Antibody Fv designs against a Nocardioidaceae anti-anti-sigma factor

Target, the anti-anti-sigma factor: MRTPAHVLLHDEAVVTLTEADVAEGTAELRWQLRDLVLSGVRRIVVDVAAIDRLPSTTLAALLSAHRACRARGGGVRIRNPNRATLDLLRHTGLHRVFAVEPAPAATDR

Starting Fv, with VH and VL each numbered sequentially: VH: EVKLEESGGGLVQPGGSMKLSCVASRFTFRDFFMNWVRQSPEKGLEWVAQIDPIDYDYATHYAESVKGRFTISRDDSKSSVYLQMNNLRAEDTGIYYCTGESFENWGQGTLVTVSA VL: DIVMTQAAPSVPVTPGESVSISCRSSKSLKNYFGIELLYWFLQRPGQSPQLLIYRASNRASGVPDRFSGSGSGTAFTLRISRVEAEDVGVYYCMQSRSPRITFGAGTKLELK

This is the structural model for those sequences.
Amino acid sequence: MRTPAHVLLHDEAVVTLTEADVAEGTAELRWQLRDLVLSGVRRIVVDVAAIDRLPSTTLAALLSAHRACRARGGGVRIRNPNRATLDLLRHTGLHRVFAVEPAPAATDR
Amino acid sequence: EVKLEESGGGLVQPGGSMKLSCVASRFTFRDFFMNWVRQSPEKGLEWVAQIDPIDYDYATHYAESVKGRFTISRDDSKSSVYLQMNNLRAEDTGIYYCTGESFENWGQGTLVTVSA
Amino acid sequence: DIVMTQAAPSVPVTPGESVSISCRSSKSLKNYFGIELLYWFLQRPGQSPQLLIYRASNRASGVPDRFSGSGSGTAFTLRISRVEAEDVGVYYCMQSRSPRITFGAGTKLELK
Repeated sequence: MRTPAHVLLHDEAVVTLTEADVAEGTAELRWQLRDLVLSGVRRIVVDVAAIDRLPSTTLAALLSAHRACRARGGGVRIRNPNRATLDLLRHTGLHRVFAVEPAPAATDR
Repeated sequence: EVKLEESGGGLVQPGGSMKLSCVASRFTFRDFFMNWVRQSPEKGLEWVAQIDPIDYDYATHYAESVKGRFTISRDDSKSSVYLQMNNLRAEDTGIYYCTGESFENWGQGTLVTVSA
Repeated sequence: DIVMTQAAPSVPVTPGESVSISCRSSKSLKNYFGIELLYWFLQRPGQSPQLLIYRASNRASGVPDRFSGSGSGTAFTLRISRVEAEDVGVYYCMQSRSPRITFGAGTKLELK
């Protein structure tokens, strides 16, 4: 784990996923997320409100971006996950990796 | 602070080969994209190659002018990036810089002279 | 490849003046997310290039606020207010919108 004490956390981008994005496979998404990191973005919020079922390959692409962002003092956060997405994160252990917005209810799940 | 140090430059004949090295310190090298950029009086600054970190499968990218002749590689255990240059031409003459992913850190450069 | 054009090869300046340096690209540098992938560098005599501006308008760490970048799409400007002697050197623009990164030819800032 890396914690750069001097990294400024003002560089944030919001990525809104659509069903079309996930249906086309993950190569384009991986490239776009790579492009964000290279442009100096350190925090990526991925809005999945429009996604019924998040494919595992999409989740892998998000994890790669998260690791890249973490190395640079930031990370990936998931915004508006549905119940299925939250269950997937729990099943894979990734609920300990990705911050979620809004925060899940404390007693639910 | 990040420190990049290039080495391996020198005089070489046209058609020859040379391998440049760059050693990085004071950061977690394996997580970062790395670049080579060269500079000549005739062409100014010219990006040469980029290599992705392990999280992006070490993919490589090249300028058209060097594709097929140059190979960028890395050794994360040594915090090093390399540029293998084959079939060198006079127009490859210049100062070669190793630089970070957002071009925020540059080495001092190493001179490559391709001359008969 | 995206062509980067700096129309002025040199700009003479007197210390204390303000100057602008222009850069044009052959294609828009705005990516899908609305980010302008345009960078400015200064290379002082005998030194490696130094990043001044990233994403068209963001100053790199340690760069004085008299340096500012502006523009979008295909037209960009670096402004230097109250030029100082240490600002002399060659200014390059660069784009990373395409996988094949390209630089402008440079604009030399000269005293006088």

Nothing here rests on a binding measurement; every structure and outcome is a computed prediction.

1. Combining VH D31S, D55R and E101D with VL N31Y gives a large predicted loss, and no reliable pose emerges. In the baseline, VH D31 lies against target A71, VH D55 against target R67, and VH E101 salt-bridges target R72, while VL N31 grazes target D35. Placing arginine beside R67 or shortening the acid that reaches R72 could each hurt, but their effects cannot be separated.

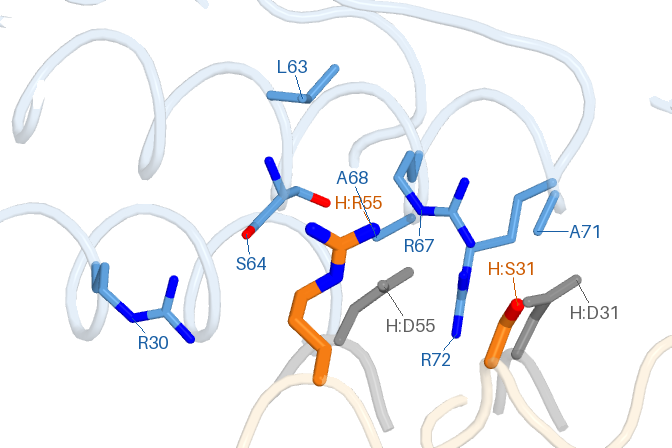
VH D55R and D31S overlaid on the baseline pose near target R67, A71 and R72, with old side chains gray, new ones orange and target residues blue. In every panel, a dashed line is a polar contact in that particular model; the text follows the consensus of the predictions, so the two can differ.

2. VL R55L alone causes a large predicted loss. The arginine salt-bridges target D11 and hydrogen-bonds to the backbone of target S39. Leucine can do neither, which probably explains why the complex no longer settles into a credible pose.

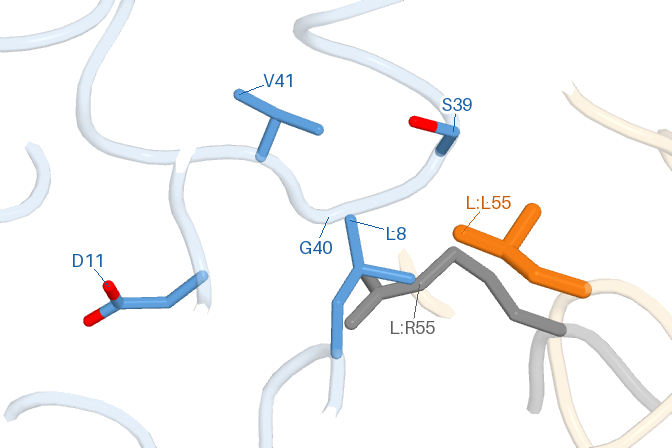
VL R55L with target D11, S39 and G40.

3. With VL I35W, the prediction is essentially unchanged, and the baseline stays. The indole trades isoleucine's contact with target L36 for target S39 and V41, while VH S102 loses its hydrogen bond to the target L38 backbone. The extra bulk seems to redistribute contacts without net benefit.

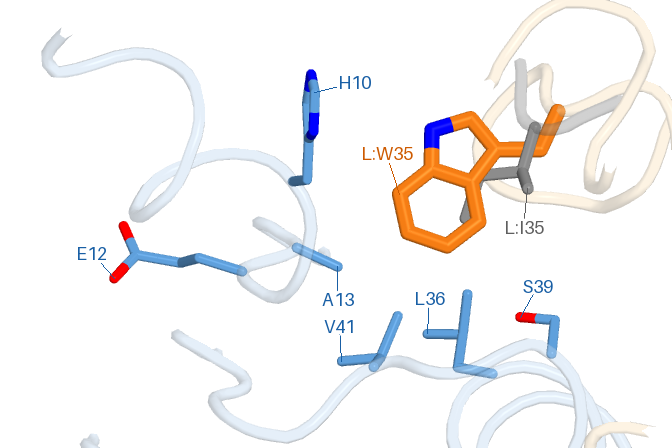
VL I35W among target L36, S39 and V41.

4. VL L37A makes no appreciable predicted difference and is not kept. Leucine only brushes target D35 and S39, so alanine has little to give up. The VH S102 hydrogen bond disappears again, suggesting that it is dispensable.

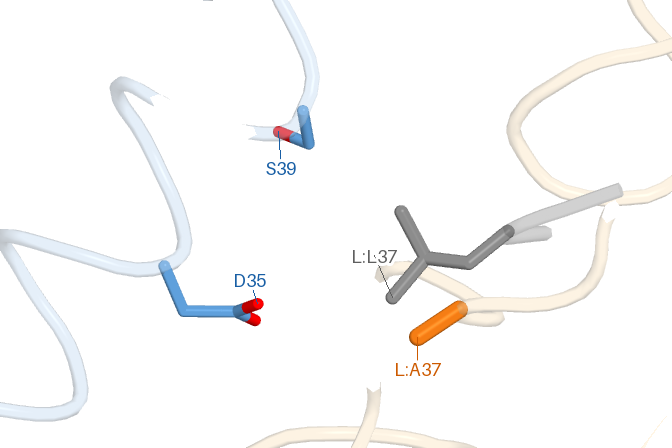
VL L37A beside target D35 and S39.

5. For VH D52F, the result is a predicted loss. The aspartate in CDR-H2 salt-bridges target R34, which also hydrogen-bonds to VH Q50 and H61. Phenylalanine yields no dependable pose, probably because it puts a bulky, uncharged ring into this polar cluster.

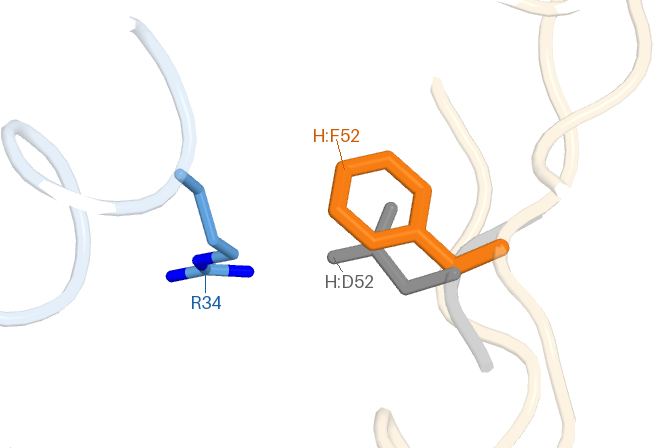
VH D52F next to target R34.

6. VL R100P brings a predicted gain and becomes the baseline. Neither residue makes a lasting target contact from this CDR-L3 position. Elsewhere, VL Y54 meets target L9 and VH D55 leaves target R67. Proline may restrain the loop usefully, but the contacts do not explain the gain.

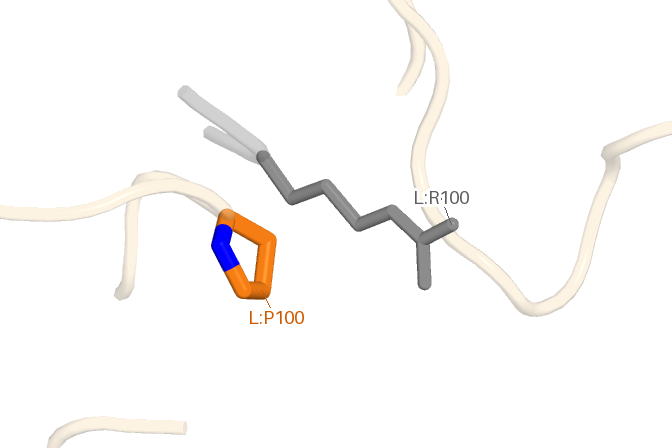
VL R100P, with no target residue near enough to show.

7. Together, VH Y56N and E104D and VL Y32R and A60W produce a predicted loss. The pose shifts, and VH N56 only skims target R34, against which tyrosine rested. VH D104 gives up glutamate's contacts with target L8 and L9, while VL position 60 stays off the target. VL R32 turns a hydrogen bond to target D21 into a salt bridge, which apparently cannot make up for the lost packing.

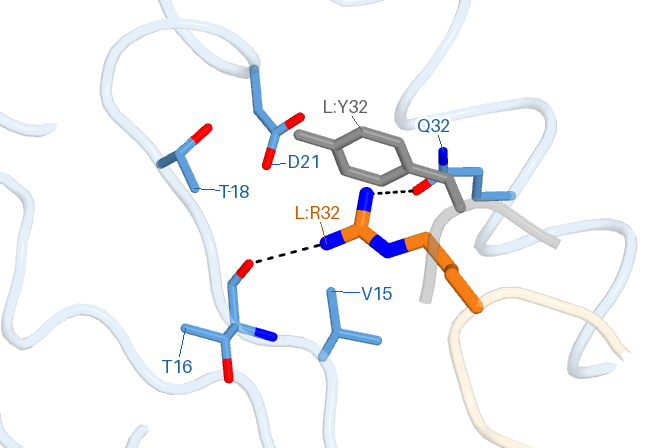
VL Y32R with target D21 and Q32.

8. VH Y56F yields a predicted gain and is carried forward. The ring keeps target R34 and, in a shifted pose, also reaches target V37 and A68. Dropping the hydroxyl plausibly lets it settle against these nonpolar helical residues. Nearby, VH D52 nestles against R34 and VH D55 meets target R67 and A68, although VH S102 loses its hydrogen bonds to the target backbone.

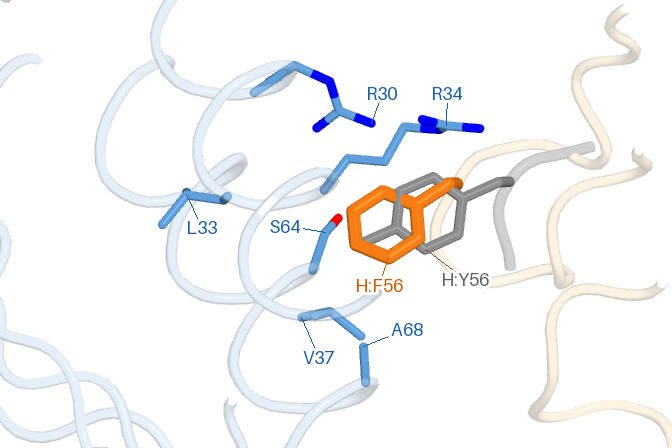
VH Y56F amid target L33, R34, V37 and A68.

9. The change VL S96K scores a predicted gain and joins the baseline. Serine has no stable target contact, whereas lysine hydrogen-bonds to the backbone of target L38 as the pose adjusts. L38 lies near the end of a helix, where exposed carbonyls suit a long, positively charged donor, and this is a likely source of the gain.

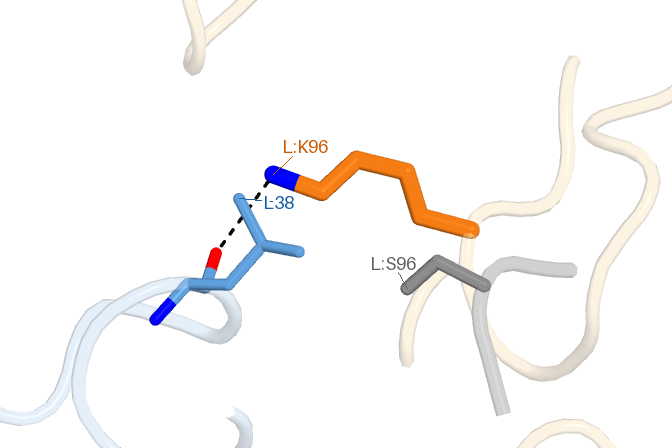
VL S96K alongside target L38.

10. A design with VH F29I and D31F plus VL Y32E and I101Y shows a predicted gain, and all four changes are kept. VH F31, like the aspartate, contacts target A71 and hydrogen-bonds through its backbone to target R72. VH position 29 remains off the target, while VL E32 and Y101 make new, glancing contacts with target A5 and L38, respectively. The pose moves, letting VL N31 hydrogen-bond to target S39 and VH H61 lean on target W31. No single change can be credited.

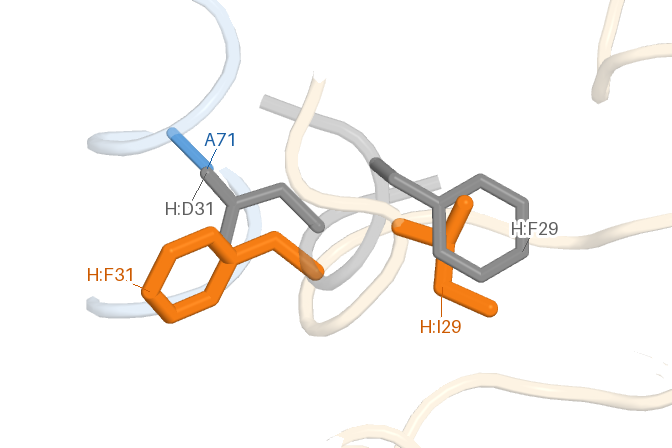
VH D31F and F29I, shown with target A71.

11. VH F31L and F33I with VL F33Y and L37I lead to a large predicted loss. VH L31 preserves the old contacts, but VH I33 holds only target L38, whereas phenylalanine also covered target R34. The hydrogen bond from VH Q50 to R34 goes too. VL Y33 adds a hydrogen bond to target D35, and VL I37 loosens the contact with target S39. Disruption around R34 is a plausible cause, though not an isolated one.

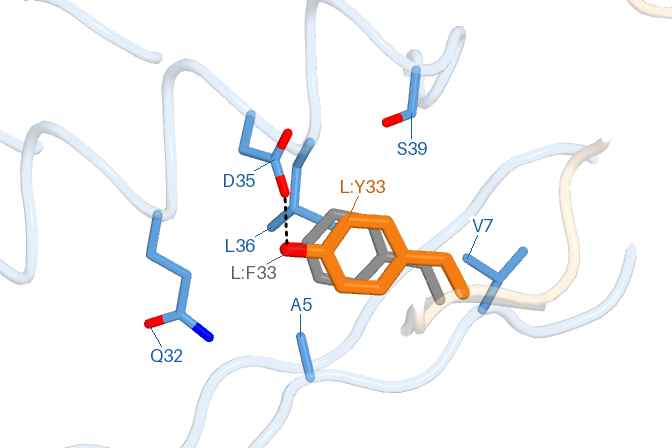
VL F33Y near target A5, V7, D35 and L36.

12. VH T28D is neutral in the prediction, so threonine stays. Neither side chain engages the target from this part of CDR-H1, and the added charge finds no partner there.

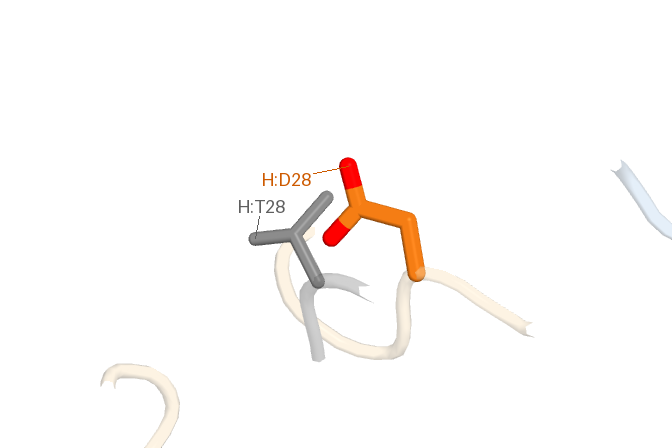
VH T28D, with no target residue in drawing range.

13. A design combining VH F56M and D57E with VL N31R and Y101N suffers a large predicted loss, with no trustworthy pose. In the baseline, VH F56 fits among target L33, R34, V37 and A68, and VH D57 salt-bridges target R30. VL N31 hydrogen-bonds to target S39, and VL Y101 grazes target L38. Flexible methionine may fill the ring's site poorly, but any of the changes could contribute.

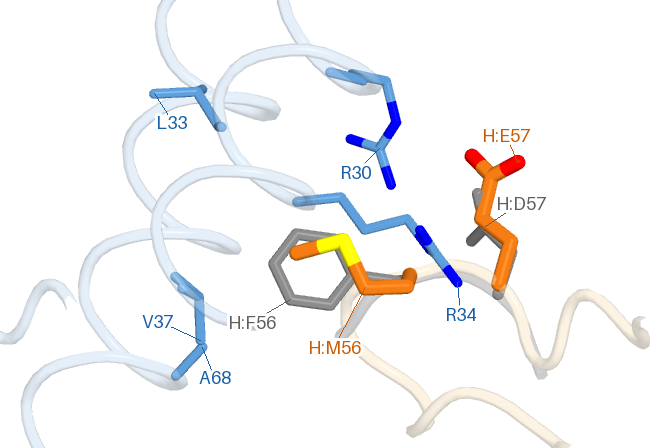
VH F56M and D57E overlaid on the baseline pose, with target R30, L33, R34, V37 and A68.

14. From VH Q50E and D52E with VL F33W and I35K comes a large predicted loss. Both glutamates salt-bridge target R34. VL W33 hydrogen-bonds to target D35 but leaves target A5, and VL K35 exchanges contact with target V7 for a salt bridge to target D11. Meanwhile VH H61 leaves target W31, and VL N31 loses its bond to target S39. The new charge pairs may not repay the cost of shedding water and disturbing the fit.

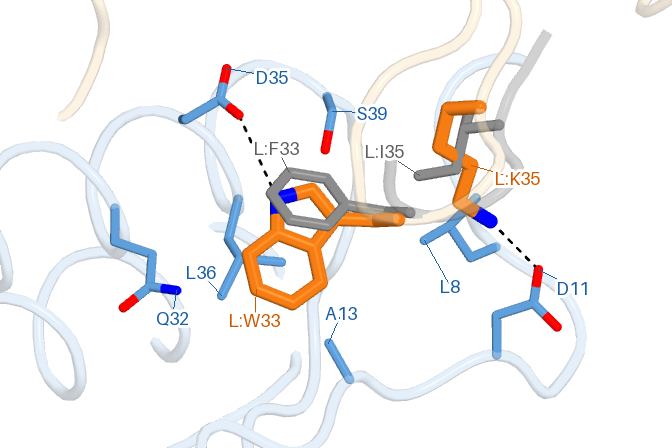
VL F33W and I35K with target D11, Q32, D35, L36 and S39.

15. Making VH F33Y and D55L alongside VL R55G and K96D results in a large predicted loss and no convincing pose. Beforehand, VH F33 spans target R34 and L38, VH D55 touches target A68, and VL R55 now only brushes target S39 and G40. Aspartate cannot donate the hydrogen bond that VL K96 gives the L38 backbone, making that change a suspect, though it is not tested alone.

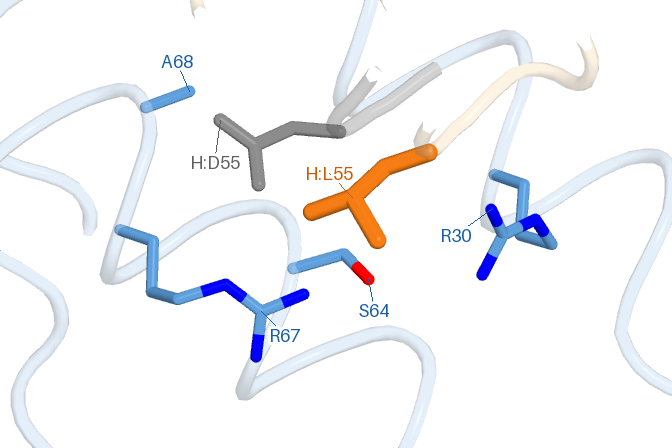
VH D55L overlaid on the baseline pose near target S64, R67 and A68.

16. VH R30S leaves the prediction about level and is not adopted. Neither residue holds a target contact, and the loss of contact between VL F33 and target D35 appears to matter little.

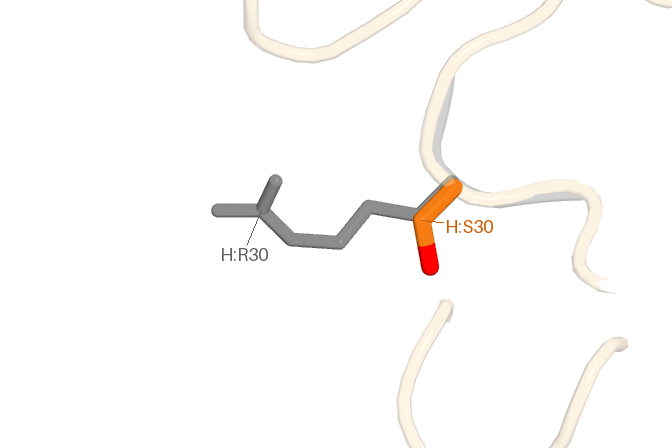
VH R30S, with no target residue close enough to appear.

17. VL L37D also has no clear predicted effect, and the baseline stands. Leucine rests against target S39, which aspartate only grazes. As with the earlier alanine, this contact seems to contribute little.

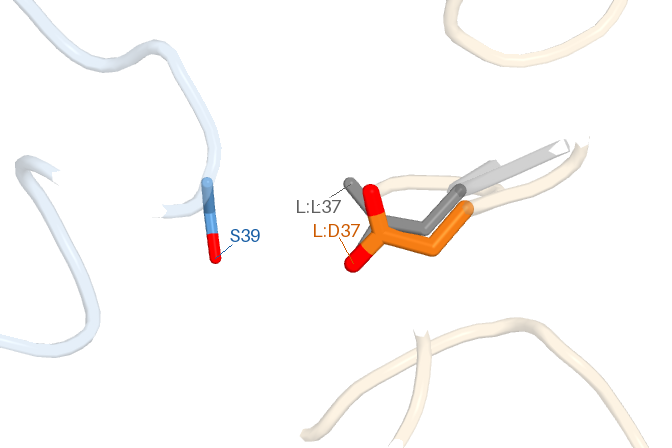
VL L37D beside target S39.

The best overall is design 10, a large predicted gain over the start with a confidently modelled interface. It carries VH F29I, D31F and Y56F, and VL Y32E, S96K, R100P and I101Y.

Final sequence: VH: EVKLEESGGGLVQPGGSMKLSCVASRFTIRFFFMNWVRQSPEKGLEWVAQIDPIDFDYATHYAESVKGRFTISRDDSKSSVYLQMNNLRAEDTGIYYCTGESFENWGQGTLVTVSA VL: DIVMTQAAPSVPVTPGESVSISCRSSKSLKNEFGIELLYWFLQRPGQSPQLLIYRASNRASGVPDRFSGSGSGTAFTLRISRVEAEDVGVYYCMQKRSPPYTFGAGTKLELK

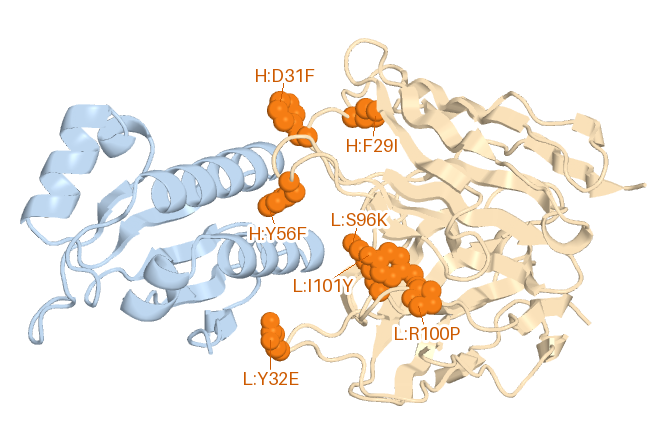
The final complex, with the target pale blue, the Fv pale orange and side chains that differ from the start as orange spheres.

The predictions favor a binder that surrounds target R34 with an aspartate at VH 52, hydrogen-bond partners at VH 50 and 61, and phenylalanines at VH 33 and 56. The ring at VH 56 does better without a hydroxyl, lying against target L33, V37 and A68. Acids at VH 57 and 101 pair with target R30 and R72, while VH F31 and F32 cover target A71, although these contributions are not tested singly.

On VL, the predictions favor lysine at 96 to reach the target L38 backbone and proline at 100, for reasons that remain unclear. VL N31 bonds to target S39, and nonpolar VL F33 and I35 cover target A5, V7 and L36. VH 28 and 30 and VL 37 tolerate the substitutions tried without improving.

The changes to avoid are an aromatic ring in place of VH D52 and leucine in place of VL R55, though the latter is tested only in the starting pose. Designs that strip packing from around target R34 also fare poorly, and extra salt bridges do not bring a predicted gain when the surrounding fit suffers.